# Designing an antibody Fv against ParB

The target is the chromosome partitioning protein ParB from Alphaproteobacteria.

Target sequence: MMNEVLVRLDEIYVPVKLRKTLDEAEIEKIAESVMAEEAQRPVQVRQGKGRYVLISGLNQLEAVRALGEDTIQALIVQARRT

Starting Fv and first reference, numbered sequentially along each chain: VH: QVQLQESGPGLVKPSETLSLTCTVSGGSIESRIAFWGWIRQPPGKGLEWIGSIHFTGSTNYNPSLKSRVTISVDTSKNQFSLKMNSMTAADTAVYYCARIIFLHIYVDGASIYPWINYWGQGTLVTVSS VL: QSALTQPPSVSGAPGQRVAISCTGSSANIGAGNAVHWYQQLPRTAPKLLIYGDDLRPSGVPDRFSGSQSGTSASLVITGLQPEDEADYFCQSYDSSLNANVFGTGTKVTVL

Predicted starting complex, target first:
């Protein structure tokens, strides 16, 4: 069972390859869902050097940031091969 | 889908105040990620950002126009408004309301804010005696 | 006042490639602020064409592409169509002015 943990937003690095997944309409929908206290998917991160690296969930991350939160629920996934 | 519609007089006398209203439909003006803006375009010329307002009342104005511009929001009517004082012939333009996405998004150190995702149809305002 | 410079016009025959430059400064594009592009068809409101330098909203054909380098950006239209005849404006954020700034506009003519 993967661990869901709270991770600080400023500890998450967003790699350039996720840029194409950005969708402002989805960000706004997620922000509304968070304010309505609906269940949220955790973002996926891996441990990087000094910071976590975002694997998926850019729109979720940005919605949480737009709401002024300092932390987000995250699943820490293993790097490839271990 | 969000839609924006300008309303107000098309003719304003010199030295008087322009007053325009933008009605937001298909979505709420109470958006955490959007600002509501005014942009103008003199006939045959380019675009000039006038200013914007967040639904909480926070404003940002073009420094060149700030002394004569007031933008306000009425969340109960899903509307926002522009007032521009001391109109002259140089202020003759098509005035657009707009939805501006203002997120501080950083991907690999690059910022992509702000951009305009929806524009109103525009309303021509002529300043003439 | 606009802080971004564009050529006043460019032209091409149908099927050709045209490029539109957008030149800014260290206060806007050079500060790492993304460039957005708007298409304005005759007698219509502008419409978002490209945001975040190179991202296309849903419904924008892939023959429109954007790029950014240094203090400049570029919009490229490949496979030019008669319906692409319009005015095109770039836009960025100017960090020194704390203001949205637009390019001077480029008229694309299809020959």
């Amino acid at each position: 069972m993967m661990n869901e943990v709270l991770v600080r937003l400023d500890e998450i690095y967003v790699p350039v390859k996720l840029r194409k997944t950005l969708d402002e309409a989805e960000i706004e929908k997620i922000a509304e869902s968070v304010m309505a206290e609906e269940a949220q998917r955790p973002v996926q991160v891996r441990q990087g050097k000094g910071r976590y690296v975002l694997i998926s969930g850019l729109n979720q991350l940005e919605a949480v940031r737009a709401l002024g939160e300092d932390t987000i629920q995250a699943l820490i996934v293993q790097a490839r091969r271990t | 889908q969000v839609q924006l519609q300008e309303s107000g007089p098309g003719l304003v006398k010199p030295s008087e105040t322009l007053s325009l209203t933008c009605t937001v439909s298909g979505g709420s003006i109470e958006s955490r990620i959007a600002f509501w803006g005014w942009i103008r375009q003199p006939p045959g010329k380019g675009l000039e950002w006038i200013g914007s307002i967040h639904f909480t009342g926070s404003t940002n104005y073009n420094p060149s126009l700030k002394s004569r511009v007031t933008i306000s929001v009425d969340t109960s009517k899903n509307q926002f408004s522009l007032k521009m004082n001391s109109m002259t012939a140089a202020d003759t333009a098509v005035y657009y309301c707009a939805r501006i996405i203002f997120l501080h998004i950083y991907v690999d150190g690059a910022s992509i804010y702000p951009w305009i995702n929806y524009w109103g149809q525009g309303t021509l305002v002529t300043v003439s005696s | 006042q606009s802080a971004l410079t564009q050529p006043p016009s460019v032209s091409g025959a149908p099927g050709q490639r045209v490029a539109i430059s957008c030149t800014g400064s260290s206060a806007n594009i050079g500060a790492g602020n993304a460039v957005h592009w708007y298409q304005q068809l005759p007698r219509t409101a502008p419409k978002l064409l490209i945001y975040g330098d190179d991202l296309r909203p849903s419904g924008v054909p892939d023959r429109f592409s954007g790029s950014q380098s240094g203090t400049s950006a570029s919009l490229v239209i490949t496979g030019l169509q008669p319906e692409d005849e319009a005015d095109y404006f770039c836009q960025s954020y100017d960090s020194s002015l704390n203001a949205n700034v637009f390019g001077t506009g480029t008229k694309v003519t299809v020959l």

All structures and binding changes here come from computer predictions of each variant's interface, and none is measured.

## Variant 1

Problem: Heavy Arg99 forms salt bridges with target Glu24 and Glu28, heavy Trp115 rests against Glu24, and light Tyr51 hydrogen-bonds to the target's Leu22 backbone. Can heavy R99Q and W115K with light Y51L be regarded as beneficial?

Solution: No, they are predicted to be detrimental, and the reference stays. No reliable pose emerges, though losing the charge pairing at heavy 99 may contribute.

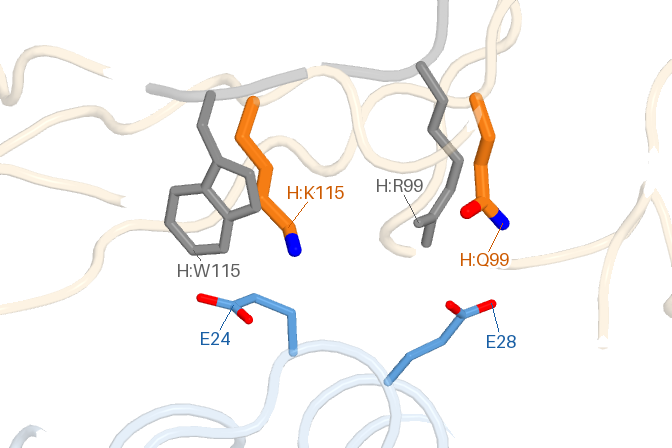
Heavy W115K and R99Q near target Glu24 and Glu28, with old side chains gray, new ones orange and target residues blue. Here and below, any dashes link polar atoms that lie close in one sampled model; only those that persist from model to model count as bonds in the text.

## Variant 2

Problem: Heavy Ile101 contacts target Glu24, heavy Leu103 meets target Ile27, and light Tyr51 bonds to the target's Leu22 backbone. Up, down or flat: how do heavy I101R and L103Y with light Y51T affect binding?

Solution: Down, in the prediction, so the reference holds. The pose is uncertain, but the larger heavy side chains may crowd the target helix.

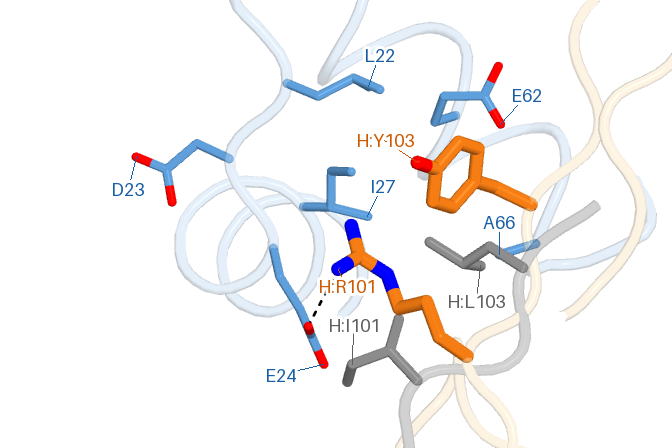
Heavy L103Y and I101R near target Glu24, Ile27 and Glu62.

## Variant 3

Problem: Heavy Arg99 pairs with target Glu24 and Glu28. Heavy Asp108 hydrogen-bonds to target Tyr13, touches Val16 and shares a backbone hydrogen bond with Val14. Are heavy R99K and D108E likely to strengthen binding?

Solution: Yes, predicted binding improves, and this becomes the reference. Lys99 keeps the Glu28 salt bridge and Glu108 the Tyr13 hydrogen bond. Both charges are preserved, but the contacts do not explain the gain.

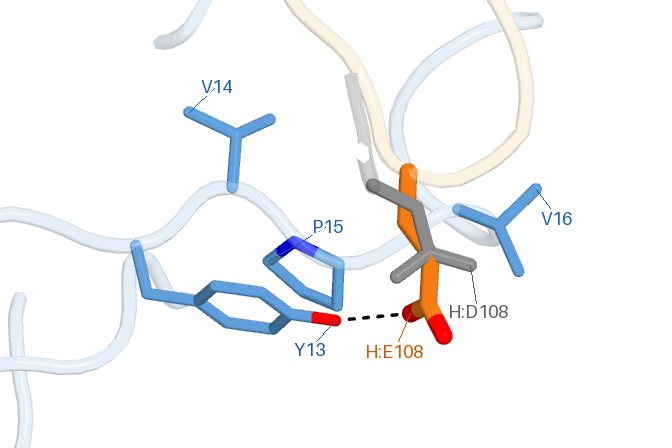
Heavy D108E beside target Tyr13, Val14, Pro15 and Val16.

## Variant 4

Problem: Heavy Lys99 pairs with target Glu28, and heavy Ile105 lies against target Leu22 and Glu62. Can heavy K99D and I105R be considered beneficial?

Solution: No, they are modelled as strongly detrimental and are dropped. With no dependable pose, the reasons are tentative: aspartate may repel Glu28, and arginine may fit poorly against Leu22.

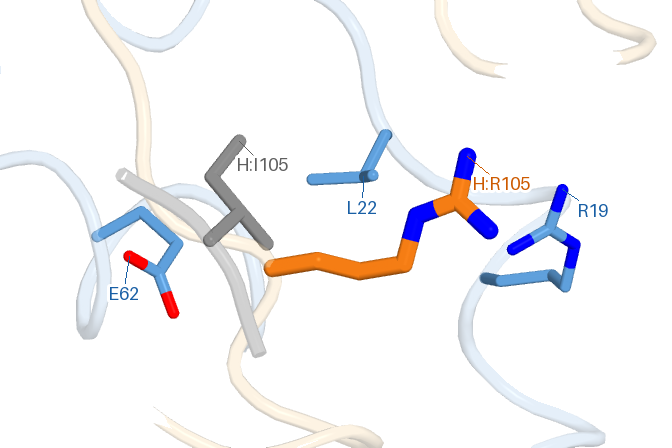
Heavy I105R, overlaid on the reference pose, near target Arg19, Leu22 and Glu62.

## Variant 5

Problem: Heavy Ile105 contacts target Leu22 and Glu62, while light Asp54 forms salt bridges with target Arg19 and Lys20. Does binding go up, down or stay flat with heavy I105N and light D54Y?

Solution: Sharply down, as computed, and the reference stands. The Fv cannot be placed reliably, plausibly because it gives up both hydrophobic packing and charge pairing.

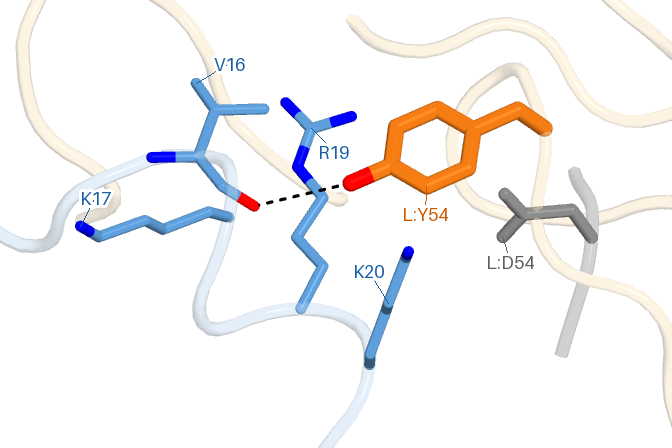
Light D54Y near target Lys17, Arg19 and Lys20.

## Variant 6

Problem: Heavy Leu103 rests on target Ile27, and light Asp54 pairs with target Arg19 and Lys20. Are heavy L103V and light D54N likely to strengthen binding?

Solution: No, they are expected to weaken it greatly and are discarded. No trustworthy pose results. Although both changes look conservative, valine may fall short of Ile27, and asparagine lacks the negative charge.

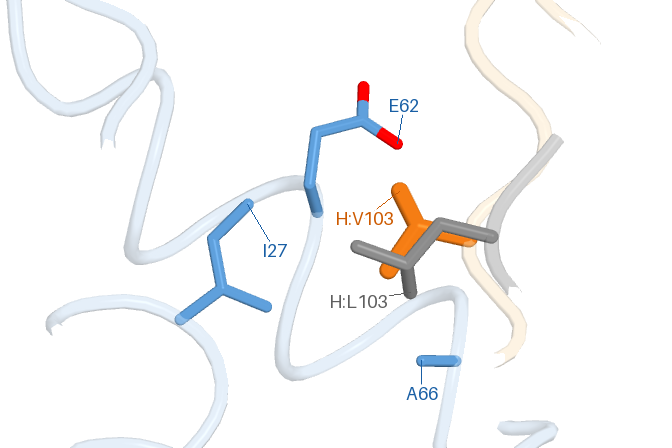
Heavy L103V near target Ile27, Glu62 and Ala66.

## Variant 7

Problem: Heavy Tyr106 grazes target Val14, and light Tyr51 now only brushes target Leu22 and Glu24. Do heavy Y106F and light Y51Q benefit engagement of the target?

Solution: No, the predicted effect is detrimental, and the reference remains. The pose becomes uncertain, which such faint original contacts do not explain.

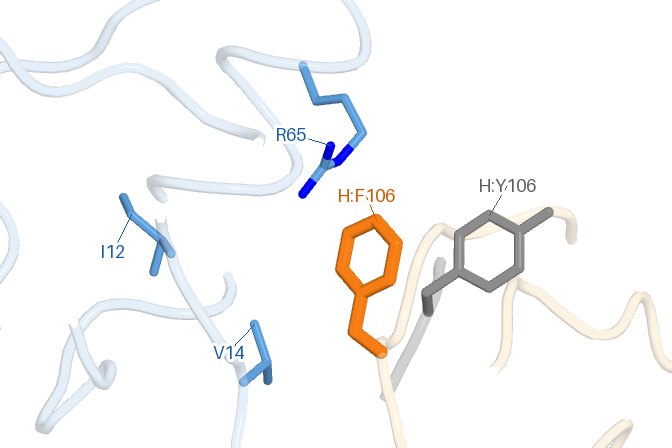
Heavy Y106F near target Ile12, Val14 and Arg65.

## Variant 8

Problem: Heavy Glu30 has no stable target contact, whereas heavy Ile105 sits against target Leu22 and Glu62. Up, down or flat for heavy E30F and I105N?

Solution: Far down, by prediction, with no reliable pose, so neither is kept. Another large loss involving Ile105 suggests that its hydrophobic packing matters, although it is not changed alone.

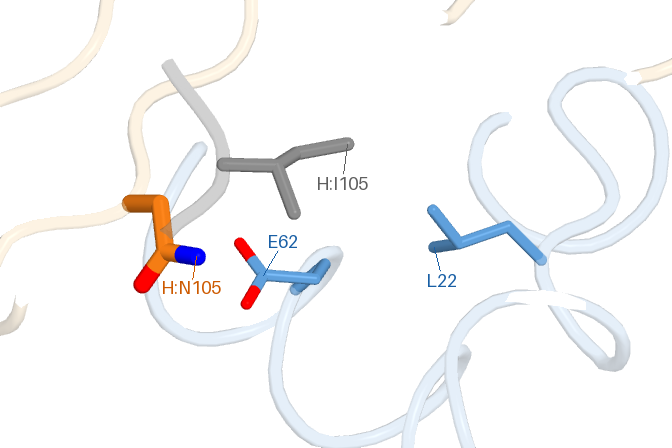
Heavy I105N, overlaid on the reference pose, beside target Leu22 and Glu62.

## Variant 9

Problem: Heavy His104 skims target Glu62 and Arg65, and light Tyr51 brushes target Leu22 and Glu24. Are heavy H104Y and light Y51K likely to strengthen binding?

Solution: Yes, modelled binding improves, making this the reference. Tyr104 stays marginal, but Lys51 forms a salt bridge with Glu24, against which heavy Asn117 now also packs. The new charge pair is a plausible cause, though the changes come together.

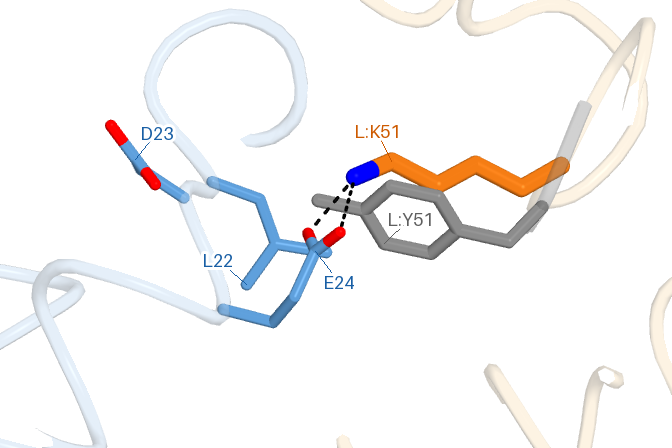
Light Y51K near target Leu22, Asp23 and Glu24.

## Variant 10

Problem: Heavy Glu30, Tyr106 and Ala110 make no consistent target contact in the reference. Can heavy E30S, Y106H and A110S be regarded as beneficial?

Solution: No, they are predicted to be inconsequential, and the reference stays. Ser30 remains uninvolved, His106 grazes target Val14, and Ser110 hydrogen-bonds to target Arg19. That bond may merely replace one with water.

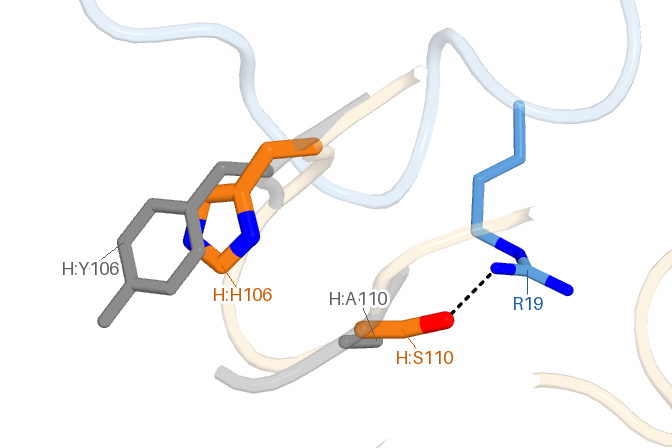
Heavy A110S and Y106H with target Arg19.

## Variant 11

Problem: Heavy Tyr104 lightly touches target Glu62 and Arg65, and light Asp54 pairs with target Arg19. Up, down or flat: what do heavy Y104H and light D54Y do to binding?

Solution: Down, as modelled, so the reference holds. His104 keeps the faint contacts, Tyr54 lies against Arg19, and heavy Trp115 gains contact with target Leu22. This packing probably cannot make up for the lost salt bridge.

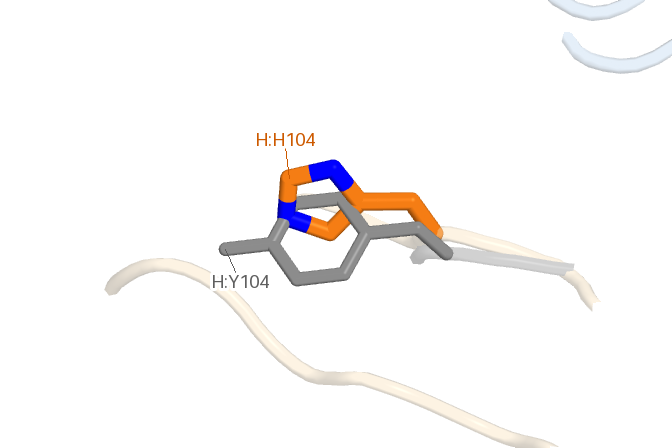
Heavy Y104H, with no target residue near enough to show.

## Variant 12

Problem: Heavy Tyr104 skims target Glu62 and Arg65, heavy Glu108 packs against and hydrogen-bonds to target Tyr13, and light Lys51 pairs with target Glu24. Are heavy Y104A and E108D with light K51Y likely to strengthen binding?

Solution: No, they are predicted to weaken it and are dropped. Ala104 grazes Arg65, while Asp108 holds Tyr13 and adds contacts with target Val16 and the Val14 backbone. Tyr51 only brushes target Leu22. Glu24 loses both that salt bridge and its packing with heavy Trp115, which may outweigh the additions.

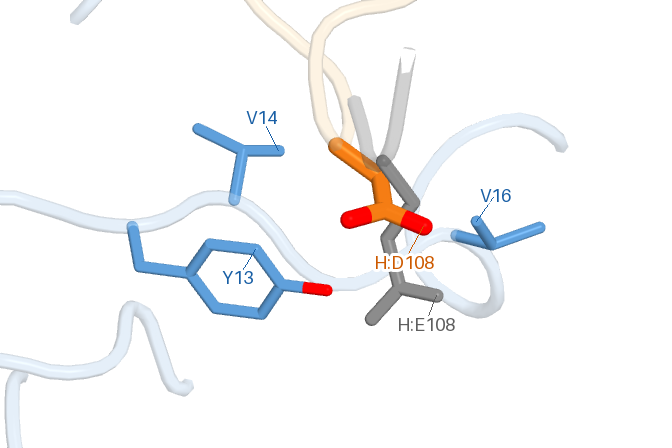
Heavy E108D beside target Tyr13, Val14 and Val16.

## Variant 13

Problem: Heavy Ile33 nestles against target Glu24, Ile27 and Glu28, while heavy Tyr104 skims target Glu62 and Arg65. Can heavy I33R and Y104F be considered beneficial?

Solution: No, they are computed to be highly detrimental, and the reference stands. No dependable pose emerges. Despite the nearby acids, arginine may be too long and polar for the space beside Ile27.

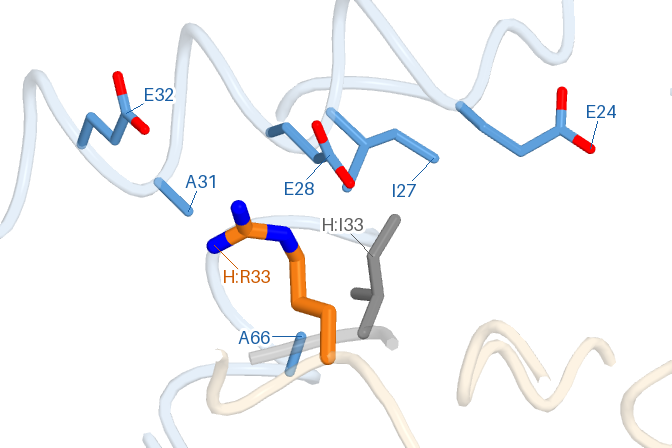
Heavy I33R near target Glu24, Ile27, Glu28 and Ala31.

## Variant 14

Problem: Heavy Tyr104 grazes target Glu62 and Arg65, while heavy Tyr106 and Ser111 lack stable target contacts. Up, down or flat for heavy Y104H, Y106H and S111T?

Solution: Up, by a large predicted margin, and this becomes the reference. His104 stays marginal, His106 brushes target Val14, Glu62 and Arg65, and Thr111 makes no lasting contact. Heavy Val107 loses its packing with target Val16. These contacts do not explain the gain, which might reflect the loop's shape.

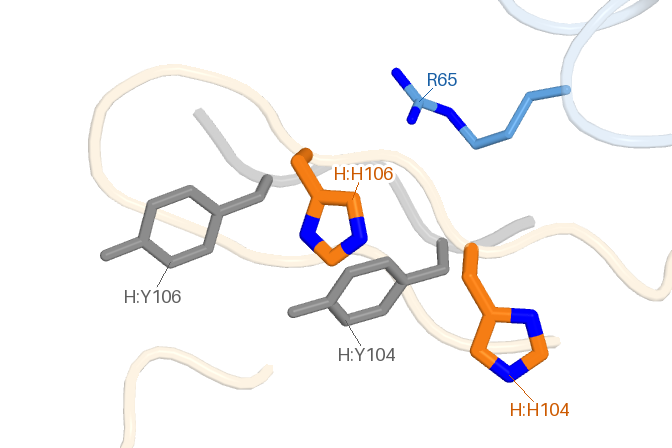
Heavy Y104H and Y106H near target Arg65.

## Variant 15

Problem: Heavy Ile33 contacts target Ile27 and Glu28, heavy Ile112 grazes target Arg19 and Leu22, and heavy Trp115 rests on target Glu24. Are heavy I33L, I112T and W115L likely to strengthen binding?

Solution: No, the prediction is about neutral, so the reference stays. Leu33 meets target Ile27, Ala31 and Ala66, Thr112 loses contact, and Leu115 still covers Glu24. Gains elsewhere, including heavy His106 with target Glu62 and Arg65, may offset losses such as heavy Ile101's packing and Asn117's hydrogen bond with Glu24.

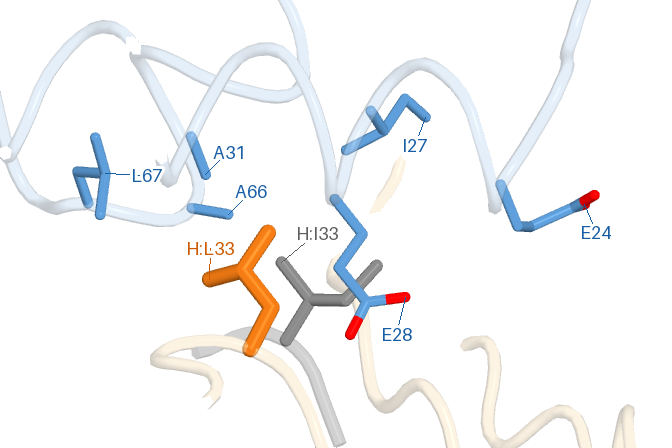
Heavy I33L near target Ile27, Glu28, Ala31 and Ala66.

## The final design

Variant 14 is the best overall, with far better predicted binding than the start. It carries heavy R99K, Y106H, D108E and S111T, plus light Y51K.

Final sequence: VH: QVQLQESGPGLVKPSETLSLTCTVSGGSIESRIAFWGWIRQPPGKGLEWIGSIHFTGSTNYNPSLKSRVTISVDTSKNQFSLKMNSMTAADTAVYYCAKIIFLHIHVEGATIYPWINYWGQGTLVTVSS VL: QSALTQPPSVSGAPGQRVAISCTGSSANIGAGNAVHWYQQLPRTAPKLLIKGDDLRPSGVPDRFSGSQSGTSASLVITGLQPEDEADYFCQSYDSSLNANVFGTGTKVTVL

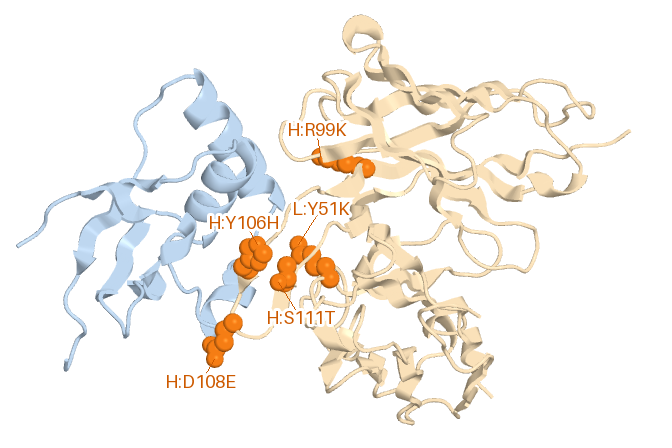
The final complex, with the target pale blue, the binder pale orange and side chains that differ from the start as orange spheres.

## What does this target want from a binder?

The predictions favor complementary charges: lysine at heavy 99 for target Glu28, lysine at light 51 for target Glu24, and aspartate at light 54 for target Arg19. They also favor aliphatic side chains at heavy 33 and 103 against target Ile27, and at heavy 105 against target Leu22. An acidic residue at heavy 108 hydrogen-bonds to target Tyr13. Histidines at heavy 104 and 106 with threonine at 111 are favored as a set, despite little direct contact.

Because every variant combines changes, lessons about single positions remain inferences. The predictions argue against removing the charge at light 54, neutralizing or reversing it at heavy 99, resizing heavy Leu103, or placing polar or charged side chains at heavy 33 and 105.